The site on this target, a DUF4365 domain-containing protein from Cyanophyceae, poses a problem of mixed chemistry. Its largely helical surface sets hydrophobic side chains beside charged and polar ones. A binder must cover the greasy parts without stripping the polar groups of water and leaving them unpartnered.

Target sequence: MENKSCFHWIVRNNFDDADFWLVNKGSLKDLGNPVKQFQPYYTGLKCPVLILPEYGYYLCVYFQQIGVWRKYAIGATNYQSLRITDIRRIFNELSQQHSMQYNGGINVKITY

Starting nanobody (VHH): QVQLQESGGGLVQAGDSLRLSCAASGRSISPYTMGWFRQAPGKEREFVAGISPVFGGTHYADFVKGRFTISRDNVKNTVYLQMNSLKPEDTAVYYCAARGSLLIPTSEGDYDYWGQGTQVTVSS

Modelled complex:
């Protein structure tokens, strides 16, 4: 059973207890968009302790807008998907970068 | 397919400041971690500074000691290195680099795209 930590994001499919979910199938413009409605096949995210779910939601909007997911899209031009392993990799990197900034003396806070 | 072009190098005296620019084309740098490396004649290319697309995250080599500041302007698709209090030891070719991920590694092998470099020479 995973415990919520200061920097760790929980990433699962079929995750009805998540804070929100990422669209992981469809057109490139939709991949990675966060949504607030559970679907068993969407990838669910639970934010770490130091990130309010509302801020985590809009961080994911930002990720989609700047094109973070583009290189991970697989499939046909009109139907693409994101693998959960790639989603988990990005959020693991996010956790590490967040921890480095918090602990490295740069006062970048994601607060209420 | 990100193309990077450095500019702003030159000859300066010790104690002077310079600002290097790295103009990117081909793709937006918004999702990229950007870095600056340098290489003096006969030496290995070494990490100087990097900037992540998230949390305003930056990382500097120990020798920088607060003298350099990396920044990015995603609208202009450009990365900057503000170099203050320059020393003769800072003489090198400075390279801009990019990687399509969030972390700021310090090894040149972890960066995918490179510029051609701009020479910085600091005289005593």
């Amino acid at each position: 059973m995973e415990n919520k930590s200061c920097f760790h994001w929980i990433v699962r499919n079929n995750f009805d207890d998540a804070d929100f979910w990422l669209v992981n199938k469809g057109s490139l413009k939709d991949l990675g968009n966060p949504v607030k409605q559970f679907q068993p096949y969407y990838t669910g995210l639970k934010c770490p302790v130091l990130i309010l779910p509302e801020y985590g939601y809009y961080l994911c909007v930002y990720f989609q807008q700047i094109g973070v997911w583009r290189k991970y899209a697989i499939g046909a031009t009109n139907y693409q998907s994101l693998r959960i392993t790639d989603i988990r990799r990005i959020f693991n990197e996010l956790s590490q970068q967040h921890s480095m900034q918090y602990n490295g003396g740069i006062n970048v806070k994601i607060t209420y | 397919q990100v193309q990077l072009q450095e500019s702003g190098g030159g000859l300066v005296q010790a104690g002077d400041s310079l600002r290097l620019s790295c103009a990117a084309s081909g793709r937006s740098i918004s999702p990229y971690t950007m870095g600056w490396f340098r290489q003096a004649p006969g030496k290995e290319r070494e990490f100087v500074a990097g900037i992540s697309p998230v949390f305003g995250g930056t990382h500097y080599a120990d020798f920088v000691k607060g003298r350099f500041t990396i920044s990015r302007d995603n609208v202009k698709n450009t990365v900057y290195l503000q170099m203050n209090s320059l020393k003769p030891e800072d003489t090198a070719v400075y390279y801009c680099a990019a990687r399509g991920s969030l972390l700021i590694p310090t090894s040149e092998g972890d960066y995918d795209y490179w510029g051609q470099g701009t020479q910085v020479t600091v005289s005593s």

Numbering is sequential along each chain, not by an antibody scheme. All structures and binding effects here come from computation, not from experiment.

At the start, the nanobody's CDR1 rests on target Ile66, Gly67 and Val68. CDR2 meets Phe63, Leu94, Gln97, His98 and Gln101, while CDR3 reaches Lys71 and the helix from Glu93 to Gln97. Each variant alters one binder residue in the running best.

## Ser30Arg

Ser30Arg, in CDR1, gives a predicted gain. Serine and arginine both lie against target Ile66, and no new partner appears. The longer side chain may cover the isoleucine while keeping its charge in water. Arg30 enters the running best.

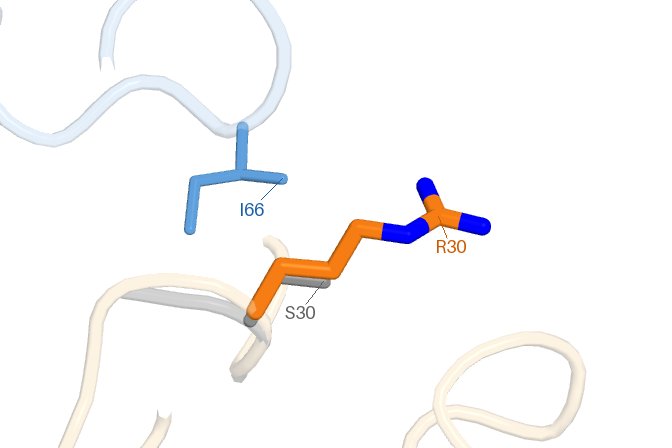
Ser30Arg beside target Ile66, with the old side chain gray, the new one orange and target residues blue. Dashes in these pictures mark polar contacts in a single prediction; the text counts only contacts that most of the models share.

## Phe55Thr

Phe55Thr ranks far lower. In CDR2, the binder's phenylalanine covers target Leu94, Gln97 and His98, whereas the threonine variant cannot be placed reliably. A hydroxyl may be unwelcome here, but without a trustworthy structure that is conjecture. Phe55 stays.

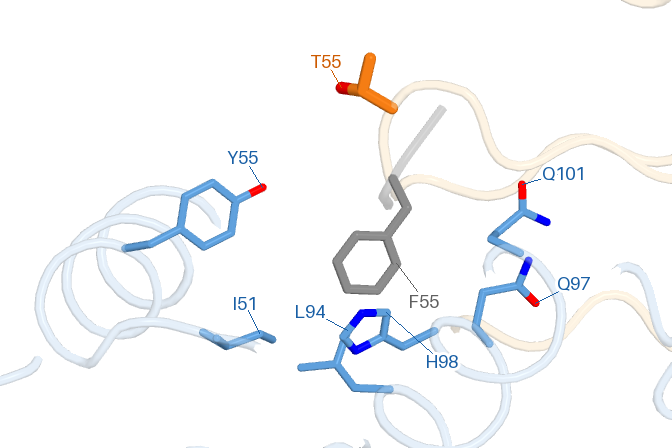
Phe55Thr laid onto the earlier design's pose, near target Leu94, Gln97 and His98.

## Gly100Lys

Gly100Lys brings a large predicted loss. This CDR3 glycine hydrogen-bonds through its backbone to target Lys71, and with lysine no dependable binding geometry emerges. Bringing one positive charge close to another is a plausible cause.

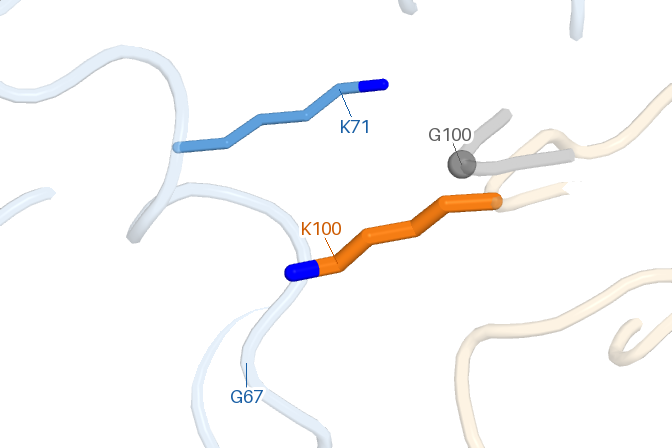
Gly100Lys near target Gly67 and Lys71.

## Arg99Asn

Arg99Asn ranks about level with the running best. There, Arg99 of CDR3 forms a salt bridge with target Glu93; asparagine finds no lasting partner. The binder shifts, losing backbone hydrogen bonds from Gly100 to target Lys71 and from Leu103 to Glu93, along with Ile104's contact with Gln97. Binder Leu102 gains packing against Glu93, which may compensate. The salt bridge appears dispensable, but with no gain the substitution is not kept.

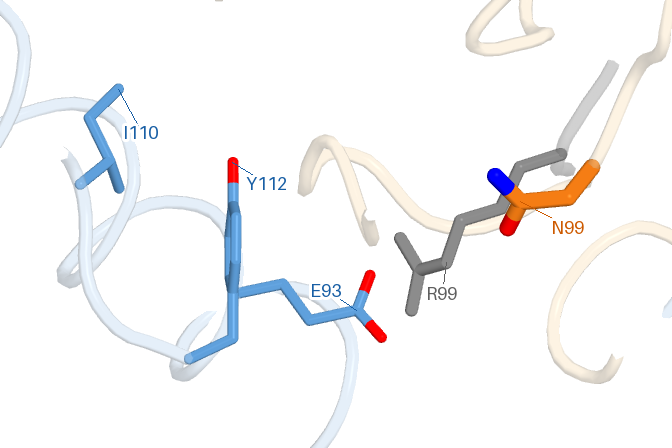
Arg99Asn with target Glu93, Ile110 and Tyr112.

## Arg30Met

With Arg30Met, the modelled interaction gets much weaker. Arginine's contact with target Ile66 gives way to an uncertain complex. Methionine is also long and flexible, so length alone seems insufficient, and a polar or charged tip may matter.

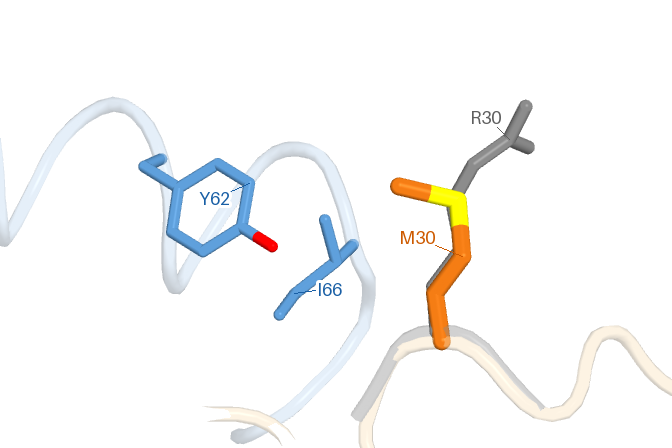
Arg30Met near target Tyr62 and Ile66.

## Phe55Tyr

Phe55Tyr ranks lower. Tyrosine touches the same target residues as phenylalanine, Leu94, Gln97 and His98, so the contacts do not account for the drop. Its hydroxyl may lose water without gaining a hydrogen bond, a cost that could also apply to threonine.

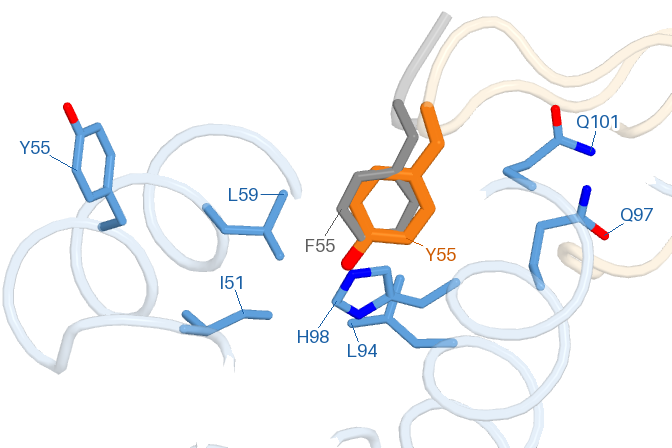
Phe55Tyr against target Leu94, Gln97 and His98.

## Ser52Thr

The predicted loss from Ser52Thr is large. The CDR2 serine sits against target Gln97, and the threonine variant has no reliable placement. Threonine keeps the hydroxyl and adds only a methyl group, suggesting little room at this position.

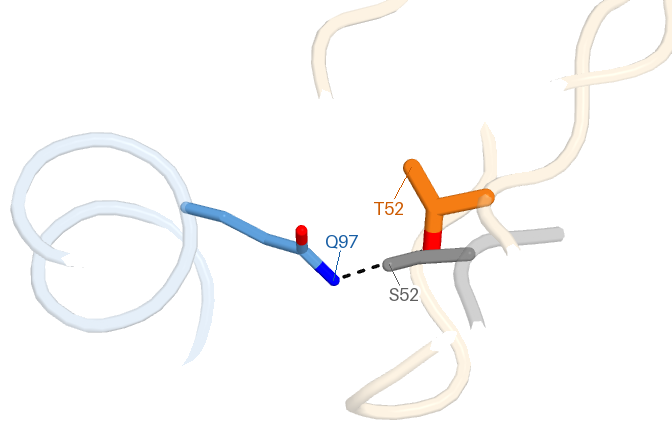
Ser52Thr beside target Gln97.

## Arg99Pro

Arg99Pro weakens the modelled interaction. The salt bridge to target Glu93 disappears, and the binder moves. Its Tyr32 and Leu102 gain packing on target Lys71 and Glu93, and Pro53 a backbone hydrogen bond to Tyr62, but Ser101 and Leu103 lose their hydrogen bonds to Glu93. Since asparagine gives up the same salt bridge without penalty, proline's constraint on the CDR3 backbone is the likelier cause.

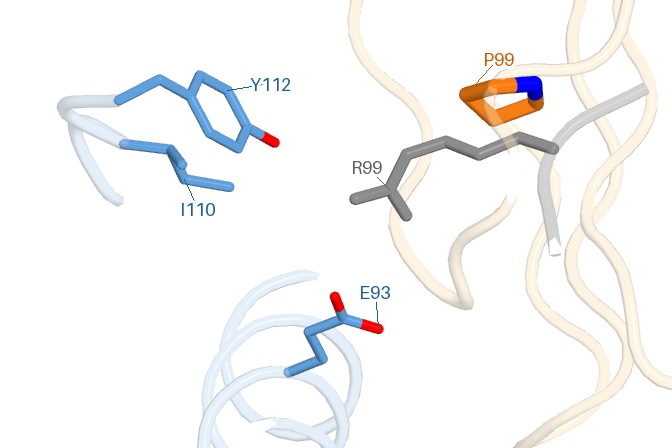
Arg99Pro with target Glu93, Ile110 and Tyr112.

## Leu103Asp

Leu103Asp ranks far below the running best. The CDR3 leucine lies across target Glu93, Gln96 and Gln97 and makes a backbone hydrogen bond to Glu93. With aspartate, the model cannot settle on a complex, perhaps because the new carboxylate and Glu93 repel each other.

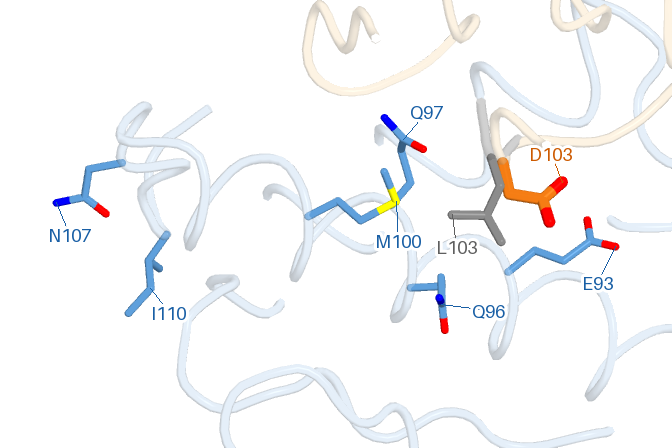
Leu103Asp near target Glu93, Gln96 and Gln97.

## Leu103Thr

Leu103Thr leaves the ranking essentially unchanged. Threonine still touches target Glu93 and Gln96, though the Gln97 contact and backbone hydrogen bond go, as does binder Arg99's salt bridge. A smaller neutral residue is tolerated, which points to charge as aspartate's problem. The running best keeps leucine.

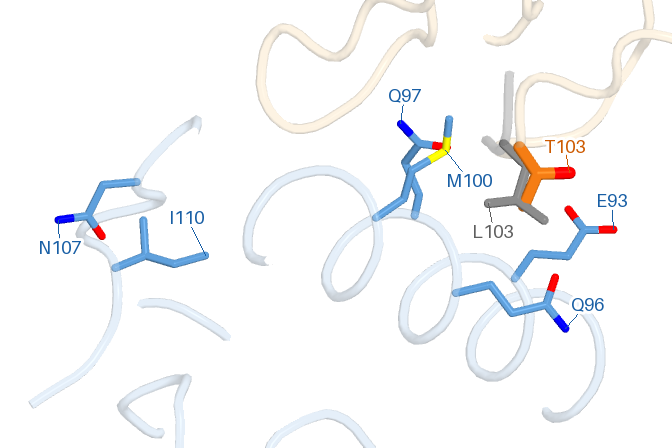
Leu103Thr near target Glu93, Gln96 and Gln97.

## Asp110Leu

Asp110Leu produces a large predicted loss. The CDR3 aspartate has no persistent target partner; leucine reaches the target's terminal Tyr112, while binder Ile104 loses touch with Gln97. Aspartate may help hold the loop in shape. A new hydrophobic contact does not by itself improve a design.

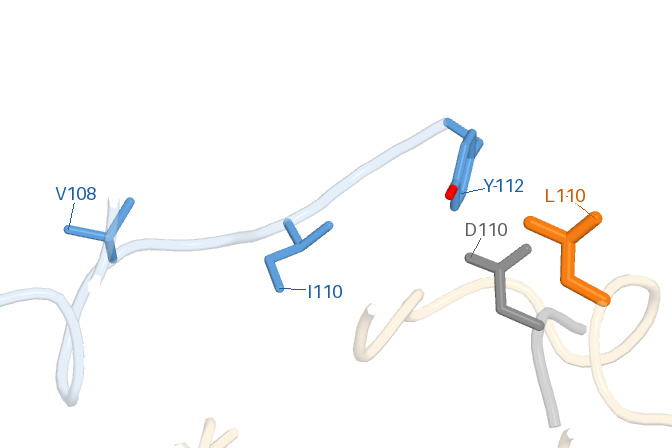
Asp110Leu near target Val108, Ile110 and Tyr112.

## Arg30Phe

Arg30Phe ranks much lower. Phenylalanine might seem a natural partner for target Ile66, which arginine touches, yet the variant yields no credible docked structure. Like methionine, it suggests that this position prefers a side chain able to interact with water.

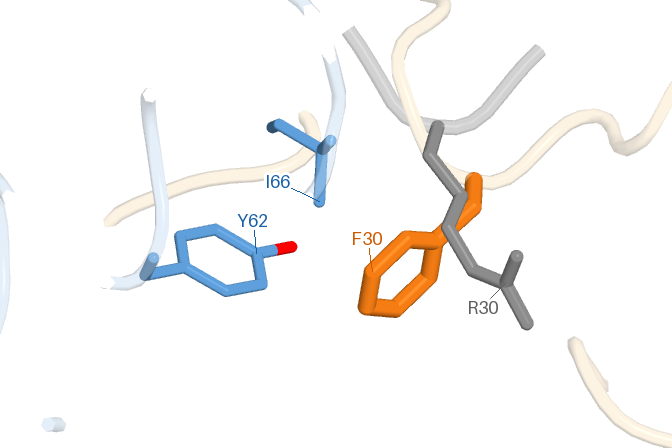
Arg30Phe near target Tyr62 and Ile66.

## Gly56Ile

Gly56Ile makes the modelled interaction far weaker. The CDR2 glycine only grazes target Gln101, and the isoleucine variant's position is uncertain. Glycine permits backbone angles that a branched residue resists, so its value may lie in shaping the loop.

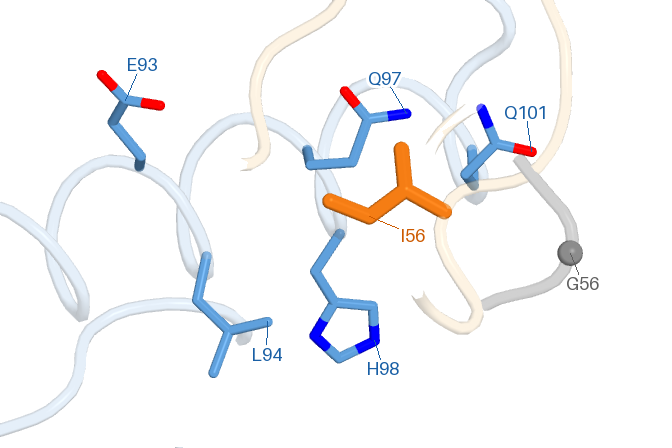
Gly56Ile laid onto the earlier design's pose, near target Gln97, His98 and Gln101.

## Val54Ile

Val54Ile leads to a large predicted loss. In CDR2, valine nestles against target Phe63, Leu94 and Gln97; isoleucine keeps Phe63 and Gln97 but loses Leu94. Binder Leu102 gains contact with Glu93, while Arg99's salt bridge and Ile104's contact with Gln97 disappear. One extra carbon may be enough to spoil a close fit.

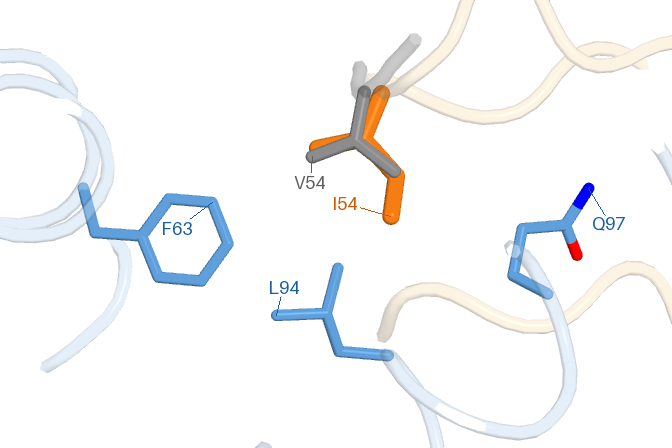
Val54Ile with target Phe63, Leu94 and Gln97.

## Phe55Val

Phe55Val ranks far higher. The ring's contacts with target Leu94, Gln97 and His98 go, and the binder repositions. Valine touches target Tyr112 and makes a backbone hydrogen bond to Gln101. Binder Pro53 gains a backbone hydrogen bond to Tyr62 and Ile104 meets target Met100, although Val54 leaves Phe63.

A smaller nonpolar residue seems to allow a better seating. Threonine has nearly the same shape yet ranks far below phenylalanine, so the absence of a hydroxyl probably matters too. Val55 joins Arg30 in the running best.

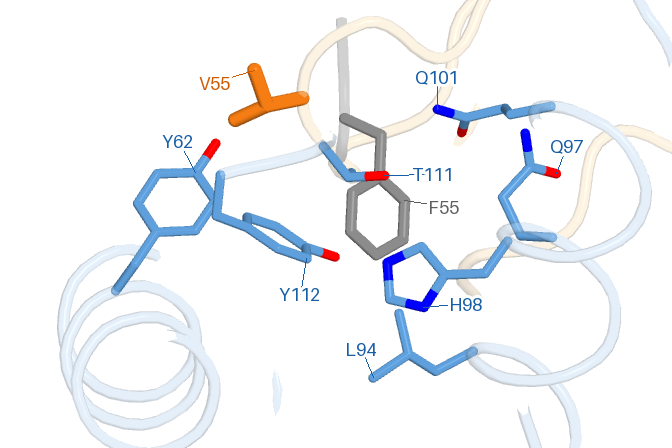
Phe55Val with target Leu94, Gln97, His98, Gln101 and Tyr112.

## Ser52His

Ser52His causes a large predicted loss. Serine still lies against target Gln97 in the running best, but histidine leaves the complex poorly defined. As with threonine, the larger side chain probably does not fit.

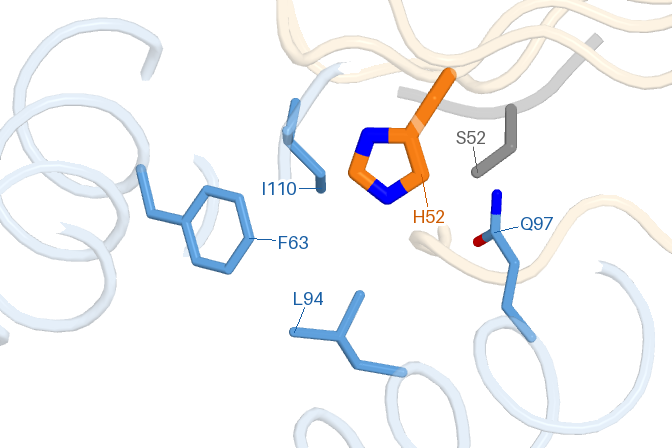
Ser52His near target Phe63, Leu94 and Gln97.

## Gly100Phe

Gly100Phe strengthens the modelled interaction. Glycine's backbone hydrogen bond to target Lys71 is replaced by ring contacts with Val68, Lys71 and Tyr72. Binder Leu102 gains packing on Glu93, while Ser52's contact with Gln97, Arg99's salt bridge and Leu103's backbone hydrogen bond are lost.

Covering this largely nonpolar patch apparently outweighs those losses. There is room for a large side chain, which fits charge being lysine's drawback, though lysine was tried before Val55 was present. Phe100 is carried forward.

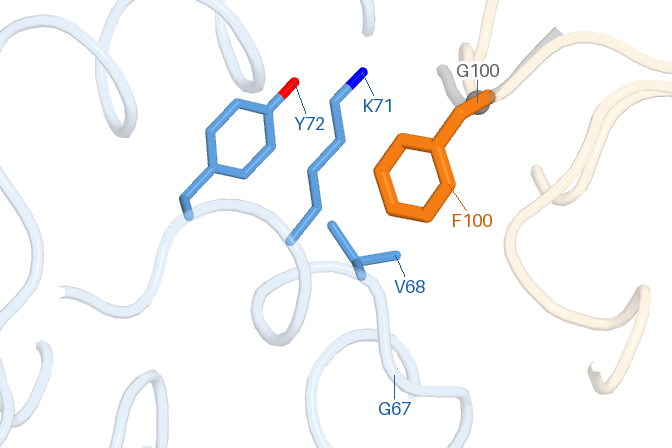
Gly100Phe against target Val68, Lys71 and Tyr72.

## Pro31Ile

Pro31Ile ranks far lower. The CDR1 proline rests on target Gly67 and Val68, and no convincing arrangement is found with isoleucine. Both are nonpolar, so proline's compact ring or its hold on the backbone may be what counts. Pro31 stays.

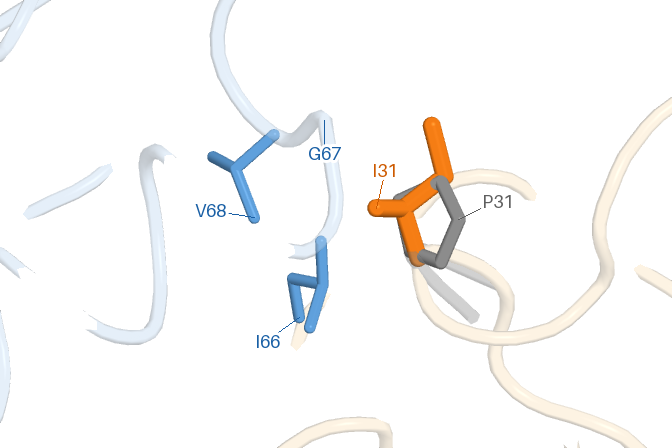
Pro31Ile laid onto the earlier design's pose, near target Ile66, Gly67 and Val68.

## The resulting design

The best design overall is Ser30Arg/Phe55Val/Gly100Phe. It ranks far above the starting nanobody, and its interface is predicted with confidence.

Final sequence: QVQLQESGGGLVQAGDSLRLSCAASGRSIRPYTMGWFRQAPGKEREFVAGISPVVGGTHYADFVKGRFTISRDNVKNTVYLQMNSLKPEDTAVYYCAARFSLLIPTSEGDYDYWGQGTQVTVSS

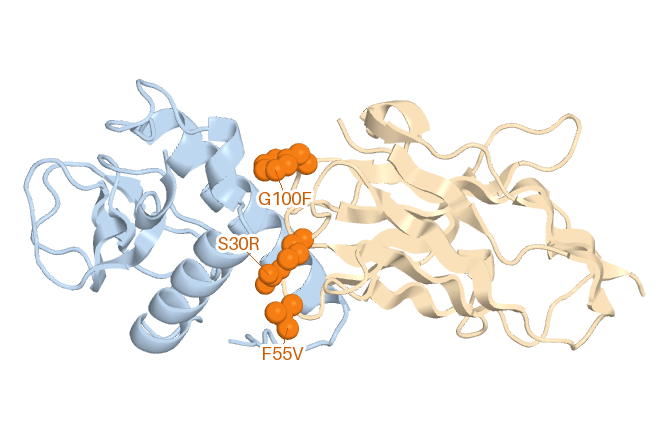
The whole final complex, with the target pale blue, the binder pale orange and side chains that differ from the start as orange spheres.

## What this target wants

In CDR1, the predictions favor arginine at position 30, beside target Ile66, and proline at 31, over Gly67 and Val68. In CDR2 they favor compact residues: serine at 52, valine at 54 against target Leu94 and Gln97, valine at 55 and glycine at 56. The backbones of binder Pro53 and Val55 supply hydrogen bonds to target Tyr62 and Gln101.

In CDR3, they favor an aromatic ring at 100 to cover target Val68, Lys71 and Tyr72. Binder Ser101 and Leu102 hydrogen-bond to Glu93, and Leu102 also covers Phe63 and Leu94, though neither position was varied. Position 103 accepts neutral leucine or threonine, and Arg99's salt bridge appears optional.

The predictions argue against like charges near target Lys71 and Glu93, methionine or phenylalanine at binder position 30, hydroxyl-bearing residues at 55, and extra bulk at 52, 54 or 56. They also disfavor changes likely to disturb loop shape, such as introducing proline at 99 or replacing Pro31 or Asp110 with a branched hydrophobic residue.